The target is ribosome maturation factor RimP from a Flavobacteriaceae bacterium.

Target sequence: MLRNIIEIELANCLKNREDLFLIDLDIALDNSIKIIIDGDRGVSVDDCMYVSRSIKHSIDRDEYDFSLEVSSSGALTPLSSIRQYMKNIGRILFVRTTNDINYEAKLIDADSNQISLFWKQREKKPIGKGKITVEKKIDLLYKDIIEAKVKIKH

Starting antibody Fv, with its heavy chain (HC) and light chain (LC) each numbered sequentially: VH: EVQLVQSGAEVKEPGSSVKVSCKASGGTFYFYAYSWVRQAPGQGLEWMGVITITLGTANYAQKFQGRVTITADESTTTVYMELSSLRSDDTALYYCARDSSYYGFPLSRPAFFDPWGQGTLVTVSS VL: AIRMTQSPSSLSASVGDRVTITCRASQSIIDLLNWYQQKPGKAPKVLIYGASKLQSGVPSRFSGSGSGTDFTLTISRLQPEDFATYYCQQSLPIFYSFGGGTKVEIK

Here is the predicted structure of the unmutated complex.
């Protein structure tokens, strides 16, 4: 099957470039192939071209009529893999949870099970008038995250 | 076609361990995660844990934490499940199954188990 | 863990009947819900994924619906080969769980 041919070659490419990883492989009924990759240090145009050329060479054009697009994951795209969370440790995330809570917080850790968020918050003093800055931290399991996006500076 | 072929049935004494193998063939191993699911006689399906091949990490259902170990060998495309301190209520049919999502993370692809192994019967004598 | 409550636990039906099976999650699972069919002595087989998407090779008489916490599997015209046990399964990242199963028997 075409998917197996592509996955085998894609695995070979990514084993040679351990900093790159697969986000998605979509094959439409008309053999329109879309590959989205990301990288620990980002993805260049040359990286996309490298993957594209390797995949094209692995497919017999006499056997398959196909089109191929290889692109990077966009900066505004929600995070969809554990490695994308790991890549973004130190960045501010917008996180929406399954219980409809929203966080704007620094990603301080990500492992195979969960992420850790940190932020500072102004709260009323326990005694007296005025407010103090309080440090907040939460651990979120991936199952409890509906969507997480990296905050982009303008 | 991807196929999962499991090791044969085993009869075990209480307190011992069992290690079941699951050989994947006919597709890639690298991008996927593999789960173990058991079914006691006359009972439903019970998820035990998962290993994500590229990360080399496993996650376990709380019920089995501390007794189950899931490992993989990429060179032989084989996943293993070891269950220790066996009891009579561990008698079950043990399945391996491939997660259809890449890296076991469903936000990029739909996640479901396909294919399944044929099952391995483990009988713990009482 | 996310508890999946499936009902009924069993039902009796005749060939040609419309059969409806329900599954409720203890928290929102969005549309990350799968349906499996299991026949005696066989491994489970996926029928529906993502609440409503039909797996390749599965007859169109099977359909799924729902989102959030409440989900339904429907067999529009029961066939002799459909007498089996059906399981729902939530597929939120990492930790999965199954419903208790629904045995569909011939009346």
């Amino acid at each position: 099957m075409l998917r197996n041919i592509i996955e085998i070659e894609l695995a070979n490419c990514l084993k040679n470039r351990e900093d790159l990883f697969l986000i998605d492989l979509d094959i439409a009924l008309d053999n329109s192939i879309k590959i989205i990759i990301d990288g620990d240090r980002g993805v260049s145009v040359d990286d996309c071209m490298y993957v594209s050329r390797s995949i094209k060479h692995s497919i017999d054009r006499d056997e398959y009529d196909f089109s191929l697009e290889v692109s990077s994951s966009g900066a505004l795209t929600p995070l969809s893999s554990i490695r994308q969370y790991m890549k973004n440790i130190g960045r501010i995330l917008f996180v929406r949870t399954t219980n409809d809570i929203n966080y704007e917080a620094k990603l301080i850790d990500a492992d195979s099970n969960q992420i850790s968020l940190f932020w500072k918050q102004r709260e009323k003093k326990p005694i007296g008038k005025g407010k103090i800055t309080v440090e907040k931290k939460i651990d979120l399991l991936y199952k409890d995250i509906i969507e997480a996006k990296v905050k982009i500076k303008h | 076609e991807v196929q999962l072929v499991q090791s044969g049935a085993e009869v075990k004494e209480p307190g011992s361990s069992v290690k079941v193998s699951c050989k994947a063939s006919g597709g890639t191993f690298y991008f996927y995660a593999y789960s173990w699911v058991r079914q006691a006689p006359g009972q439903g399906l019970e998820w035990m844990g998962v290993i994500t091949i590229t990360l080399g990490t496993a996650n376990y259902a709380q019920k089995f934490q501390g007794r189950v170990t899931i490992t993989a060998d990429e060179s032989t495309t084989t996943v293993y499940m070891e269950l220790s301190s066996l009891r009579s209520d561990d008698t079950a049919l043990y399945y391996c199954a491939r997660d259809s999502s890449y890296y076991g993370f469903p936000l990029s692809r739909p996640a479901f188990f396909d294919p399944w192994g044929q099952g391995t019967l483990v009988t713990v004598s009482s | 863990a996310i508890r999946m409550t499936q009902s009924p636990s069993s039902l009796s039906a005749s060939v040609g009947d419309r059969v409806t099976i329900t599954c409720r999650a203890s928290q929102s699972i969005i549309d990350l819900l799968n349906w499996y069919q299991q026949k005696p002595g066989k491994a489970p087989k996926v029928l529906i994924y993502g609440a409503s998407k039909l797996q390749s090779g599965v007859p169109s008489r099977f359909s799924g619906s729902g989102s959030g916490t409440d989900f339904t599997l429907t067999i529009s015209r029961l066939q002799p080969e459909d007498f089996a046990t059906y399981y729902c399964q939530q597929s939120l990242p990492i930790f999965y769980s199954f419903g208790g199963g629904t045995k569909v028997e011939i009346k």

All structures and binding changes here are predictions from a computational model, not measurements.

Before HC Phe31Ile goes on the order sheet, does it hurt binding to the target?

Result: Yes, predicted binding suffers greatly. In the starting design, Phe31 of CDR-H1 lies against Glu7, Leu10, Ala11 and Leu14 on a target helix and reaches Leu22 on a strand. The mutant cannot be placed reliably on the target. Isoleucine is also hydrophobic, but its branch next to the backbone may fit this patch poorly. The starting design remains the current lead.

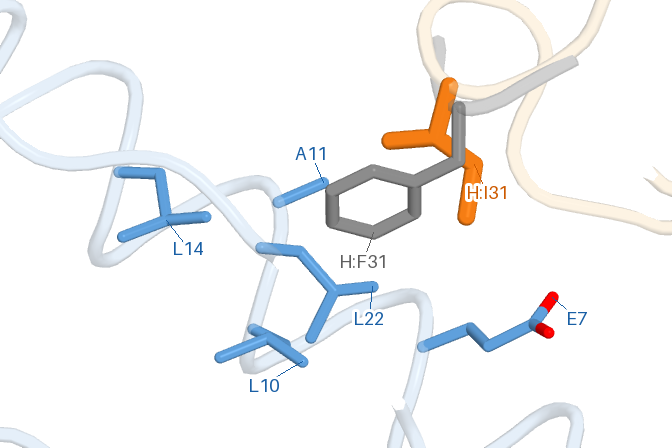
HC Phe31Ile is overlaid on the earlier pose near target Glu7, Leu10, Ala11, Leu14 and Leu22, with the old side chain gray, the new one orange and target residues blue. The close-ups each come from a single predicted structure, whose polar contacts are dashed; only those that persist from model to model count as bonds in the text.

Does HC Tyr103Ser/Arg109Gly improve binding to the target?

Result: No, it makes predicted binding far worse. In CDR-H3, Tyr103 rests on target Leu22 and hydrogen-bonds to its backbone, while Arg109 sits near the like-charged target Arg3. Any relief from removing that repulsion is not enough, and the model finds no dependable binding mode. Either mutation could be responsible, and neither is kept.

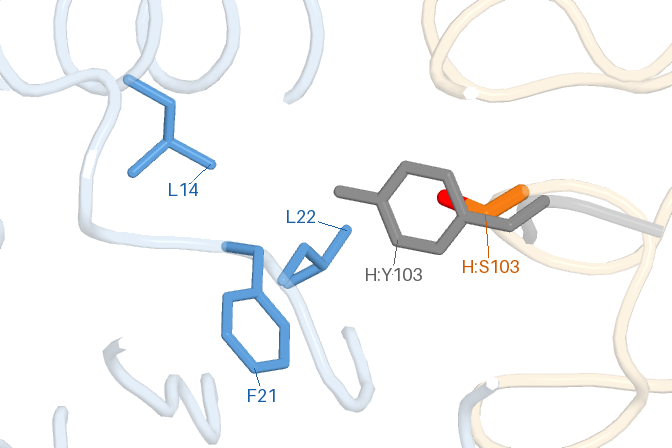
HC Tyr103Ser is overlaid on the earlier pose beside target Leu14, Phe21 and Leu22.

Would the LC Phe95Tyr mutant be a stronger or a weaker candidate for binding?

Result: Stronger, the model suggests. Phe95 of CDR-L3 leans on Asn113 in a target loop. Tyrosine keeps that contact and adds a hydrogen bond to the same residue, so its hydroxyl plausibly suits this polar neighbor. HC Arg109 also gains a hydrogen bond to the backbone of target Leu25. This mutant becomes the current lead.

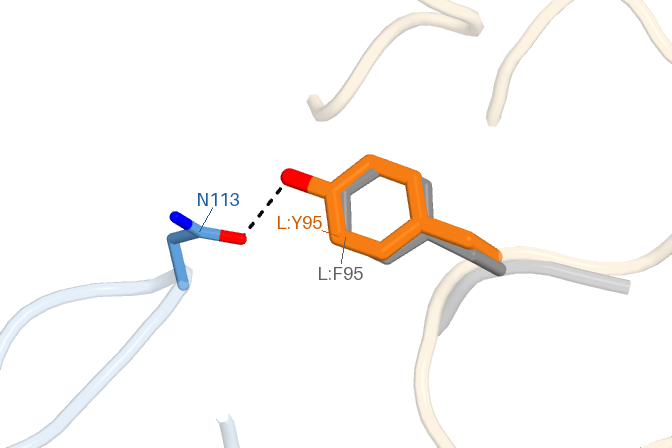
LC Phe95Tyr is shown with target Asn113.

What is HC Tyr103Leu/Arg109His likely to do to binding?

Result: Likely diminish it, by the model's estimate. In the current lead, Arg109 forms a salt bridge with target Asp24 besides its bond to Leu25. The shorter, mostly uncharged histidine keeps only a hydrogen bond to Asp24. Leu103 just grazes target Leu22, Ser81 and Ile82, while HC Tyr102 and Phe105 lose some packing. A looser CDR-H3 may explain the decline, though the blame cannot be divided. Both mutations are dropped.

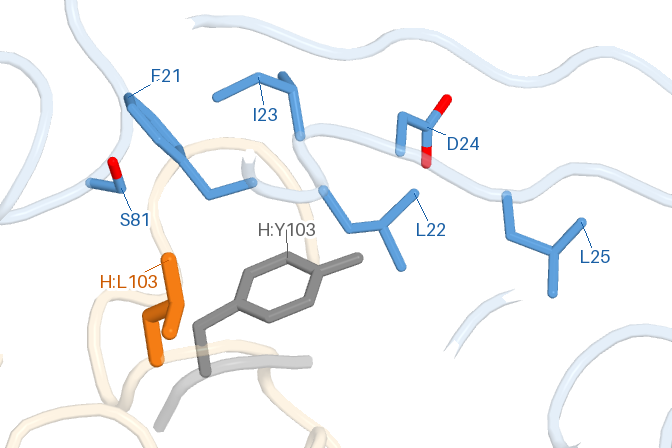
HC Tyr103Leu is shown with target Phe21 through Leu25 and Ser81.

How does HC Tyr103Ala/Leu107Pro affect complex formation?

Result: Complex formation is predicted to be disfavored. Ala103 has no lasting contact to replace that of tyrosine with target Leu22. Leu107, also in CDR-H3, only brushes target Leu79, Ser80 and Ile146, and proline retains just the touch on Ile146 while probably constraining the loop. New contacts appear elsewhere, including a hydrogen bond from HC Asn59 to target Asn113, but LC Tyr95 loses its packing there. The current lead stands.

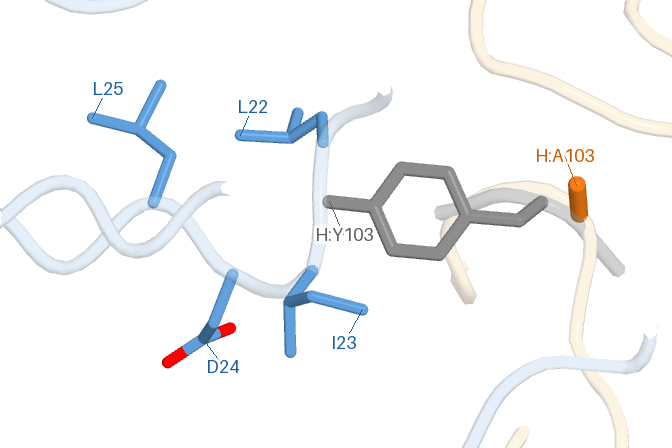
HC Tyr103Ala is shown beside target Leu22, Ile23, Asp24 and Leu25.

Before HC Gly26Asn/Ser108Arg is ordered, does it hurt binding?

Result: No, it is predicted to help. Position 26 in CDR-H1 hydrogen-bonds to target Asn4 through its backbone with either residue. In CDR-H3, Ser108 only skims target Ile23 and Asp24, whereas the long arginine reaches the backbone of target Ile146 and forms a hydrogen bond. That bond is a plausible source of the gain, which comes despite HC Tyr102 losing its packing against target Glu7, Leu22 and Leu25. Neither mutation is tested alone, and both join LC Tyr95 in the current lead.

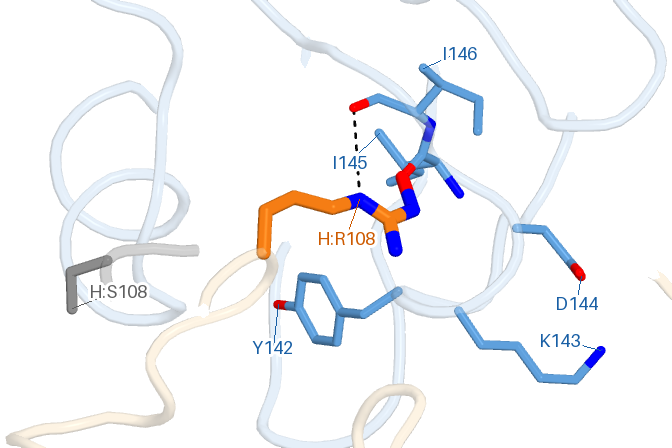
HC Ser108Arg is shown near target Tyr142 through Ile146, with the old binder overlaid on the new pose.

Does HC Leu107Met improve binding?

Result: No, it is predicted to be roughly neutral. In the current lead, Leu107 nestles against target Ser80, Tyr85 and Tyr142 and shares a backbone-to-backbone hydrogen bond with Ser80. Methionine still packs against Ser80 and Tyr142 but loses the rest, while HC Arg108 gains a bond to the backbone of target Lys143. A flexible hydrophobic side chain seems an adequate substitute, but Leu107 stays.

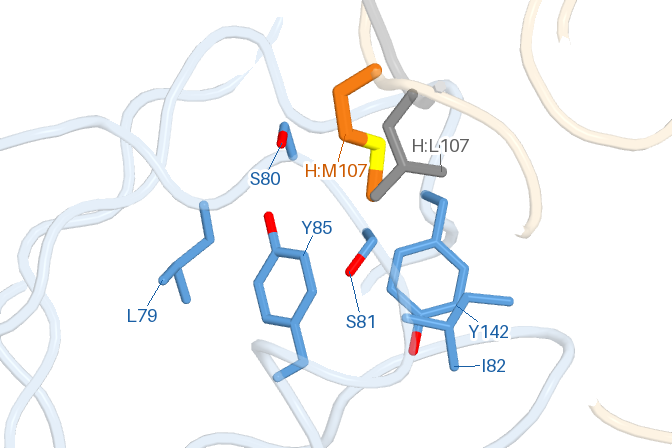
HC Leu107Met is shown among target Leu79, Ser80, Ser81, Ile82, Tyr85 and Tyr142.

Would HC Tyr103Asp make a stronger or a weaker candidate?

Result: Neither; it seems equivalent in the model. Aspartate gives up the ring's packing against target Leu22 and only lightly touches Leu22 and Ser81. Its neighbors may compensate, as HC Tyr102 regains target Leu22 and Leu25, and HC Phe105 meets Ser81. A ring at 103 therefore appears dispensable in this background. The current lead is unchanged.

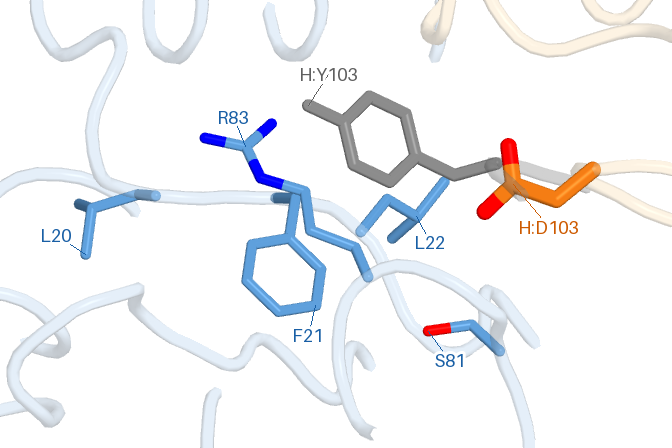
HC Tyr103Asp is shown with target Leu20, Phe21, Leu22, Ser81 and Arg83.

What is HC Tyr30Glu/Leu107Thr likely to do to binding?

Result: Likely weaken it, according to the model. Tyr30 of CDR-H1 covers Ala11 and Lys15 on the target helix. Glutamate could in principle pair with that lysine, but it merely grazes Ala11. The small, polar Thr107 loses the backbone bond to target Ser80 and the packing against Tyr85 and Tyr142, only brushing Ile23 and Ser80. These combined losses seem to outweigh the packing that HC Tyr102 recovers, and the pair is discarded.

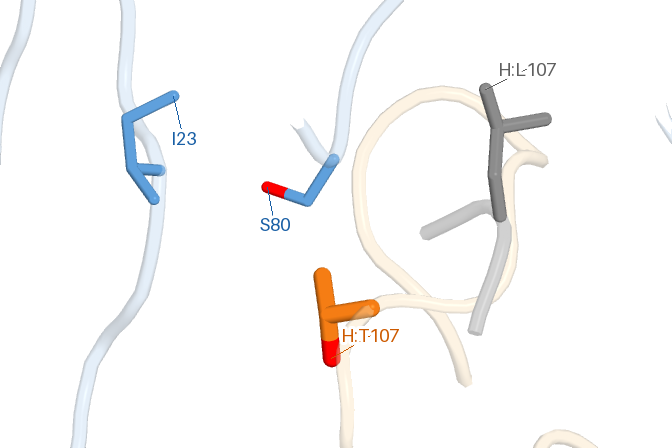
HC Leu107Thr is shown near target Ile23 and Ser80, with the old binder overlaid on the new pose.

How does LC Ile94Tyr/Tyr95Met affect complex formation?

Result: Complex formation is predicted to be strongly disfavored. Ile94 of CDR-L3 sits against target Asn113 and Tyr142, but the bulkier tyrosine makes only glancing contact with Ile82 and Ser112. Met95 has no hydroxyl to bond with Asn113 and lies against target Lys143 instead. Both positions thus let go of Asn113, which may account for the decline. Neither mutation is retained.

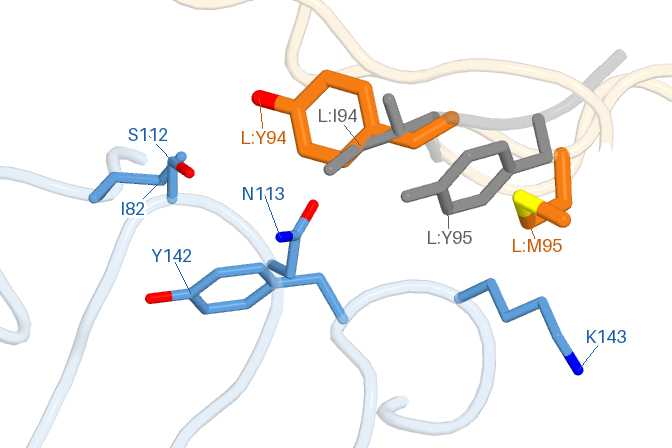
LC Ile94Tyr/Tyr95Met is shown with target Ile82, Ser112, Asn113, Tyr142 and Lys143.

Before HC Phe31Lys goes on the order sheet, does it hurt binding?

Result: Yes, predicted binding suffers badly. As with isoleucine, the model cannot settle on a placement for the mutant. Although target Glu7 is nearby, lysine would bring a charge into the nonpolar patch of Leu10, Ala11, Leu14 and Leu22, probably at a high cost in lost hydration. Phe31 stays.

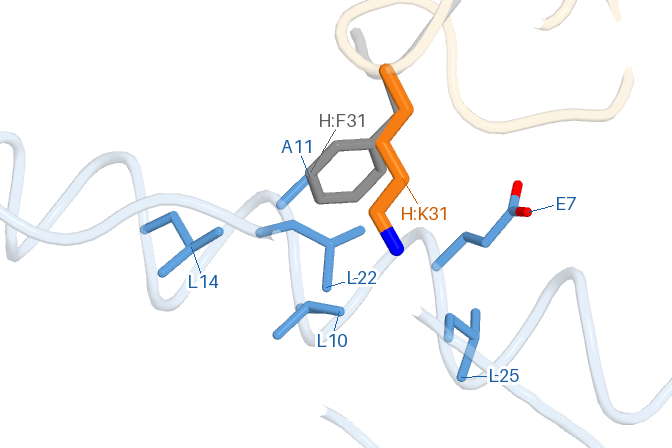
HC Phe31Lys is overlaid on the earlier pose among target Glu7, Leu10, Ala11, Leu14, Leu22 and Leu25.

Does HC Leu55Ile/Tyr103Phe improve binding?

Result: No, it makes predicted binding much worse. Leu55 of CDR-H2 rests against target Ile82, and its isomer isoleucine holds no consistent contact. Phe103 still lies on target Leu22 and adds Phe21. The lost Ile82 contact is the visible suspect, but this mutant alone cannot separate the two mutations. The current lead keeps both original residues.

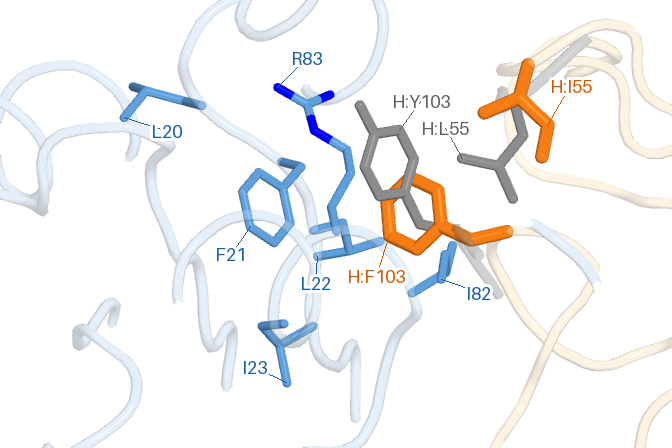
HC Leu55Ile/Tyr103Phe is shown with target Leu20 through Ile23, Ile82 and Arg83.

Would HC Phe31Leu make a stronger or a weaker candidate?

Result: Neither; the prediction is about the same. Leucine keeps contact with target Glu7 and Ala11 but not Leu10, Leu14 or Leu22. Other contacts shift, with HC Tyr30 moving from Ala11 to Leu14 and HC Thr28 meeting target Ile8. Like phenylalanine, leucine is nonpolar and branches farther from the backbone than isoleucine, so shape may matter here more than aromaticity. With no gain, Phe31 is kept.

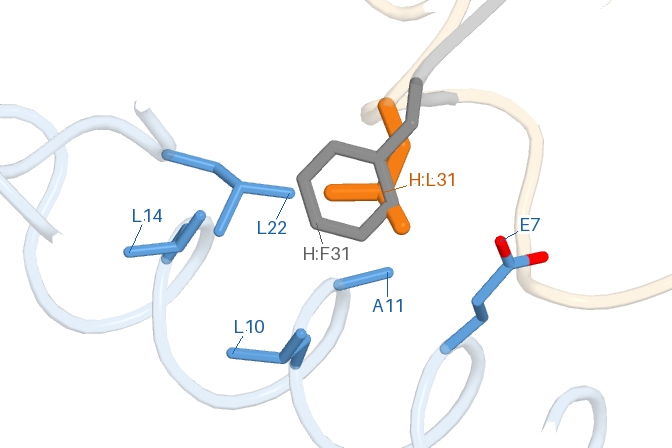
HC Phe31Leu is shown against target Glu7, Leu10, Ala11, Leu14 and Leu22.

What is LC Leu92Tyr likely to do to binding?

Result: Likely diminish it sharply, the model indicates. Leu92 of CDR-L3 lies along target Lys143. Tyrosine preserves that contact and adds a hydrogen bond to the lysine's backbone, and HC Tyr102 regains target Leu22. These contacts do not explain the decline, which shows that an extra hydrogen bond is no guarantee of improvement. Leu92 remains.

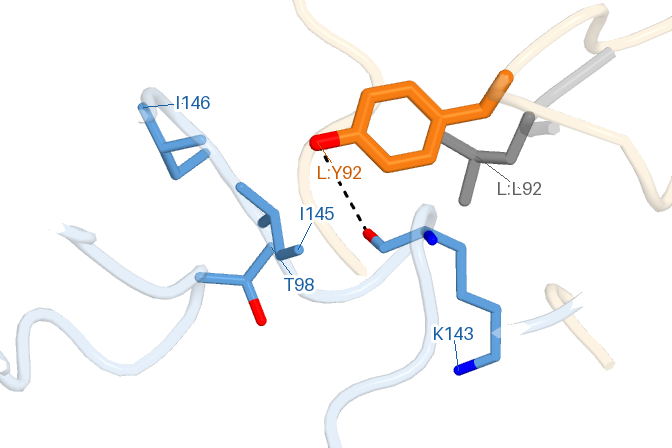
LC Leu92Tyr is shown with target Thr98, Lys143, Ile145 and Ile146.

How does HC Tyr32Asp affect complex formation?

Result: Complex formation is predicted to be heavily disfavored. Tyr32 of CDR-H1 both packs against target Glu7 and hydrogen-bonds to it. Aspartate makes no stable contact with the target, probably because it is too short and carries the same charge as the glutamate. Packing gained by HC Thr28 and Phe105 does not make up for this, and the mutation is dropped.

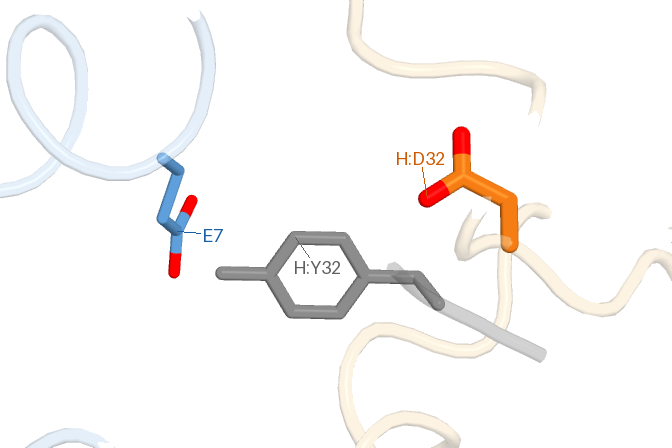
HC Tyr32Asp is shown beside target Glu7.

Before HC Leu55Phe is ordered, does it hurt binding?

Result: Yes, predicted binding falls a long way. Despite its larger hydrophobic surface, phenylalanine fails to maintain leucine's contact with target Ile82. Isoleucine lost the same contact, which suggests that this spot depends on leucine's particular shape. The current lead holds.

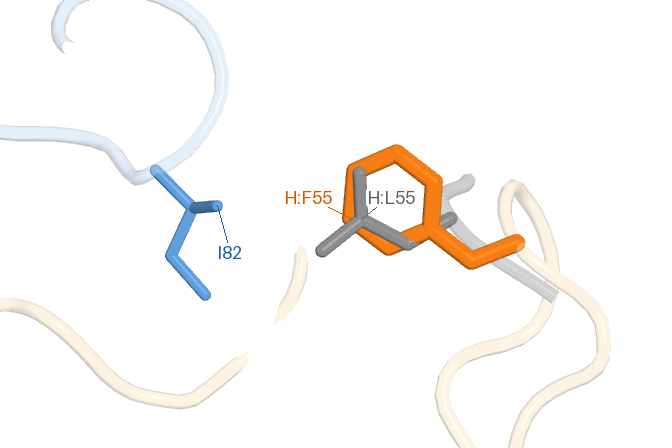
HC Leu55Phe is shown near target Ile82.

Does HC Tyr103Phe improve binding?

Result: No, it makes predicted binding worse. Without the hydroxyl, the ring only grazes target Leu22. Since aspartate is tolerated here, a polar group may matter more than a ring, although Tyr103 shows no hydrogen bond to the target in the current lead. The decline is smaller than with HC Leu55Ile/Tyr103Phe, implying that Leu55Ile adds harm of its own. Tyr103 is kept.

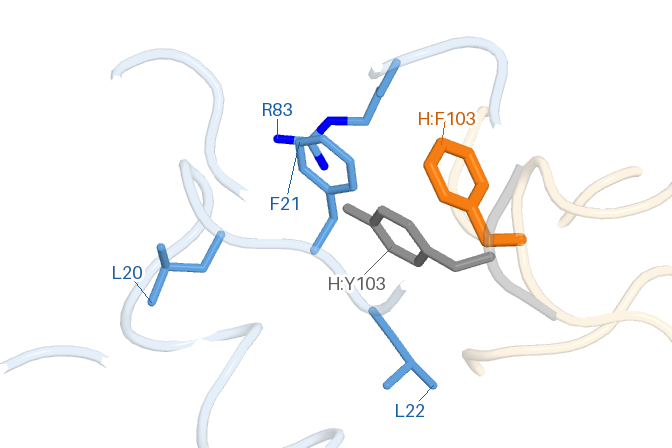
HC Tyr103Phe is shown with target Leu20, Phe21, Leu22 and Arg83.

The best design overall carries HC Gly26Asn/Ser108Arg and LC Phe95Tyr. It is predicted to bind better than the starting design, with moderate confidence in the modelled interface.

Final sequence: VH: EVQLVQSGAEVKEPGSSVKVSCKASNGTFYFYAYSWVRQAPGQGLEWMGVITITLGTANYAQKFQGRVTITADESTTTVYMELSSLRSDDTALYYCARDSSYYGFPLRRPAFFDPWGQGTLVTVSS VL: AIRMTQSPSSLSASVGDRVTITCRASQSIIDLLNWYQQKPGKAPKVLIYGASKLQSGVPSRFSGSGSGTDFTLTISRLQPEDFATYYCQQSLPIYYSFGGGTKVEIK

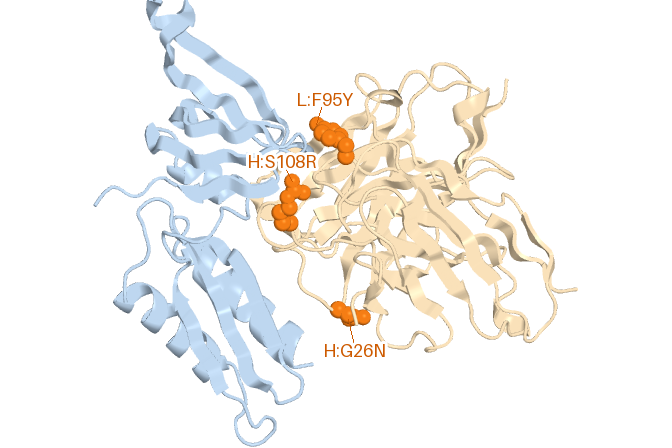
The whole final complex is shown with the target pale blue, the binder pale orange and the side chains that differ from the start as orange spheres.

Along the RimP helix that bears Glu7, the predictions favor phenylalanine or leucine at HC 31 for the nonpolar patch and tyrosine at HC 32 to bond with the glutamate. Target Ile82 is best met by leucine at HC 55, and the surface around Ser80 and Tyr142 by leucine or methionine at HC 107. Tyrosine or aspartate suits HC 103, beside target Leu22.

The favored polar contacts are LC Tyr95 with target Asn113, HC Arg108 with the Ile146 backbone and HC Arg109 with Asp24. HC Tyr30 and LC Ile94 also seem worth keeping, though they and both arginines are judged only from paired mutations. LC Leu92 is preferred beside target Lys143.

The predictions argue against isoleucine or lysine at HC 31, aspartate at HC 32, isoleucine or phenylalanine at HC 55, phenylalanine at HC 103 and tyrosine at LC 92. Overall, they favor keeping the shapes of the hydrophobic anchors while adding polar reach toward target Asn113 and the backbone of Ile146.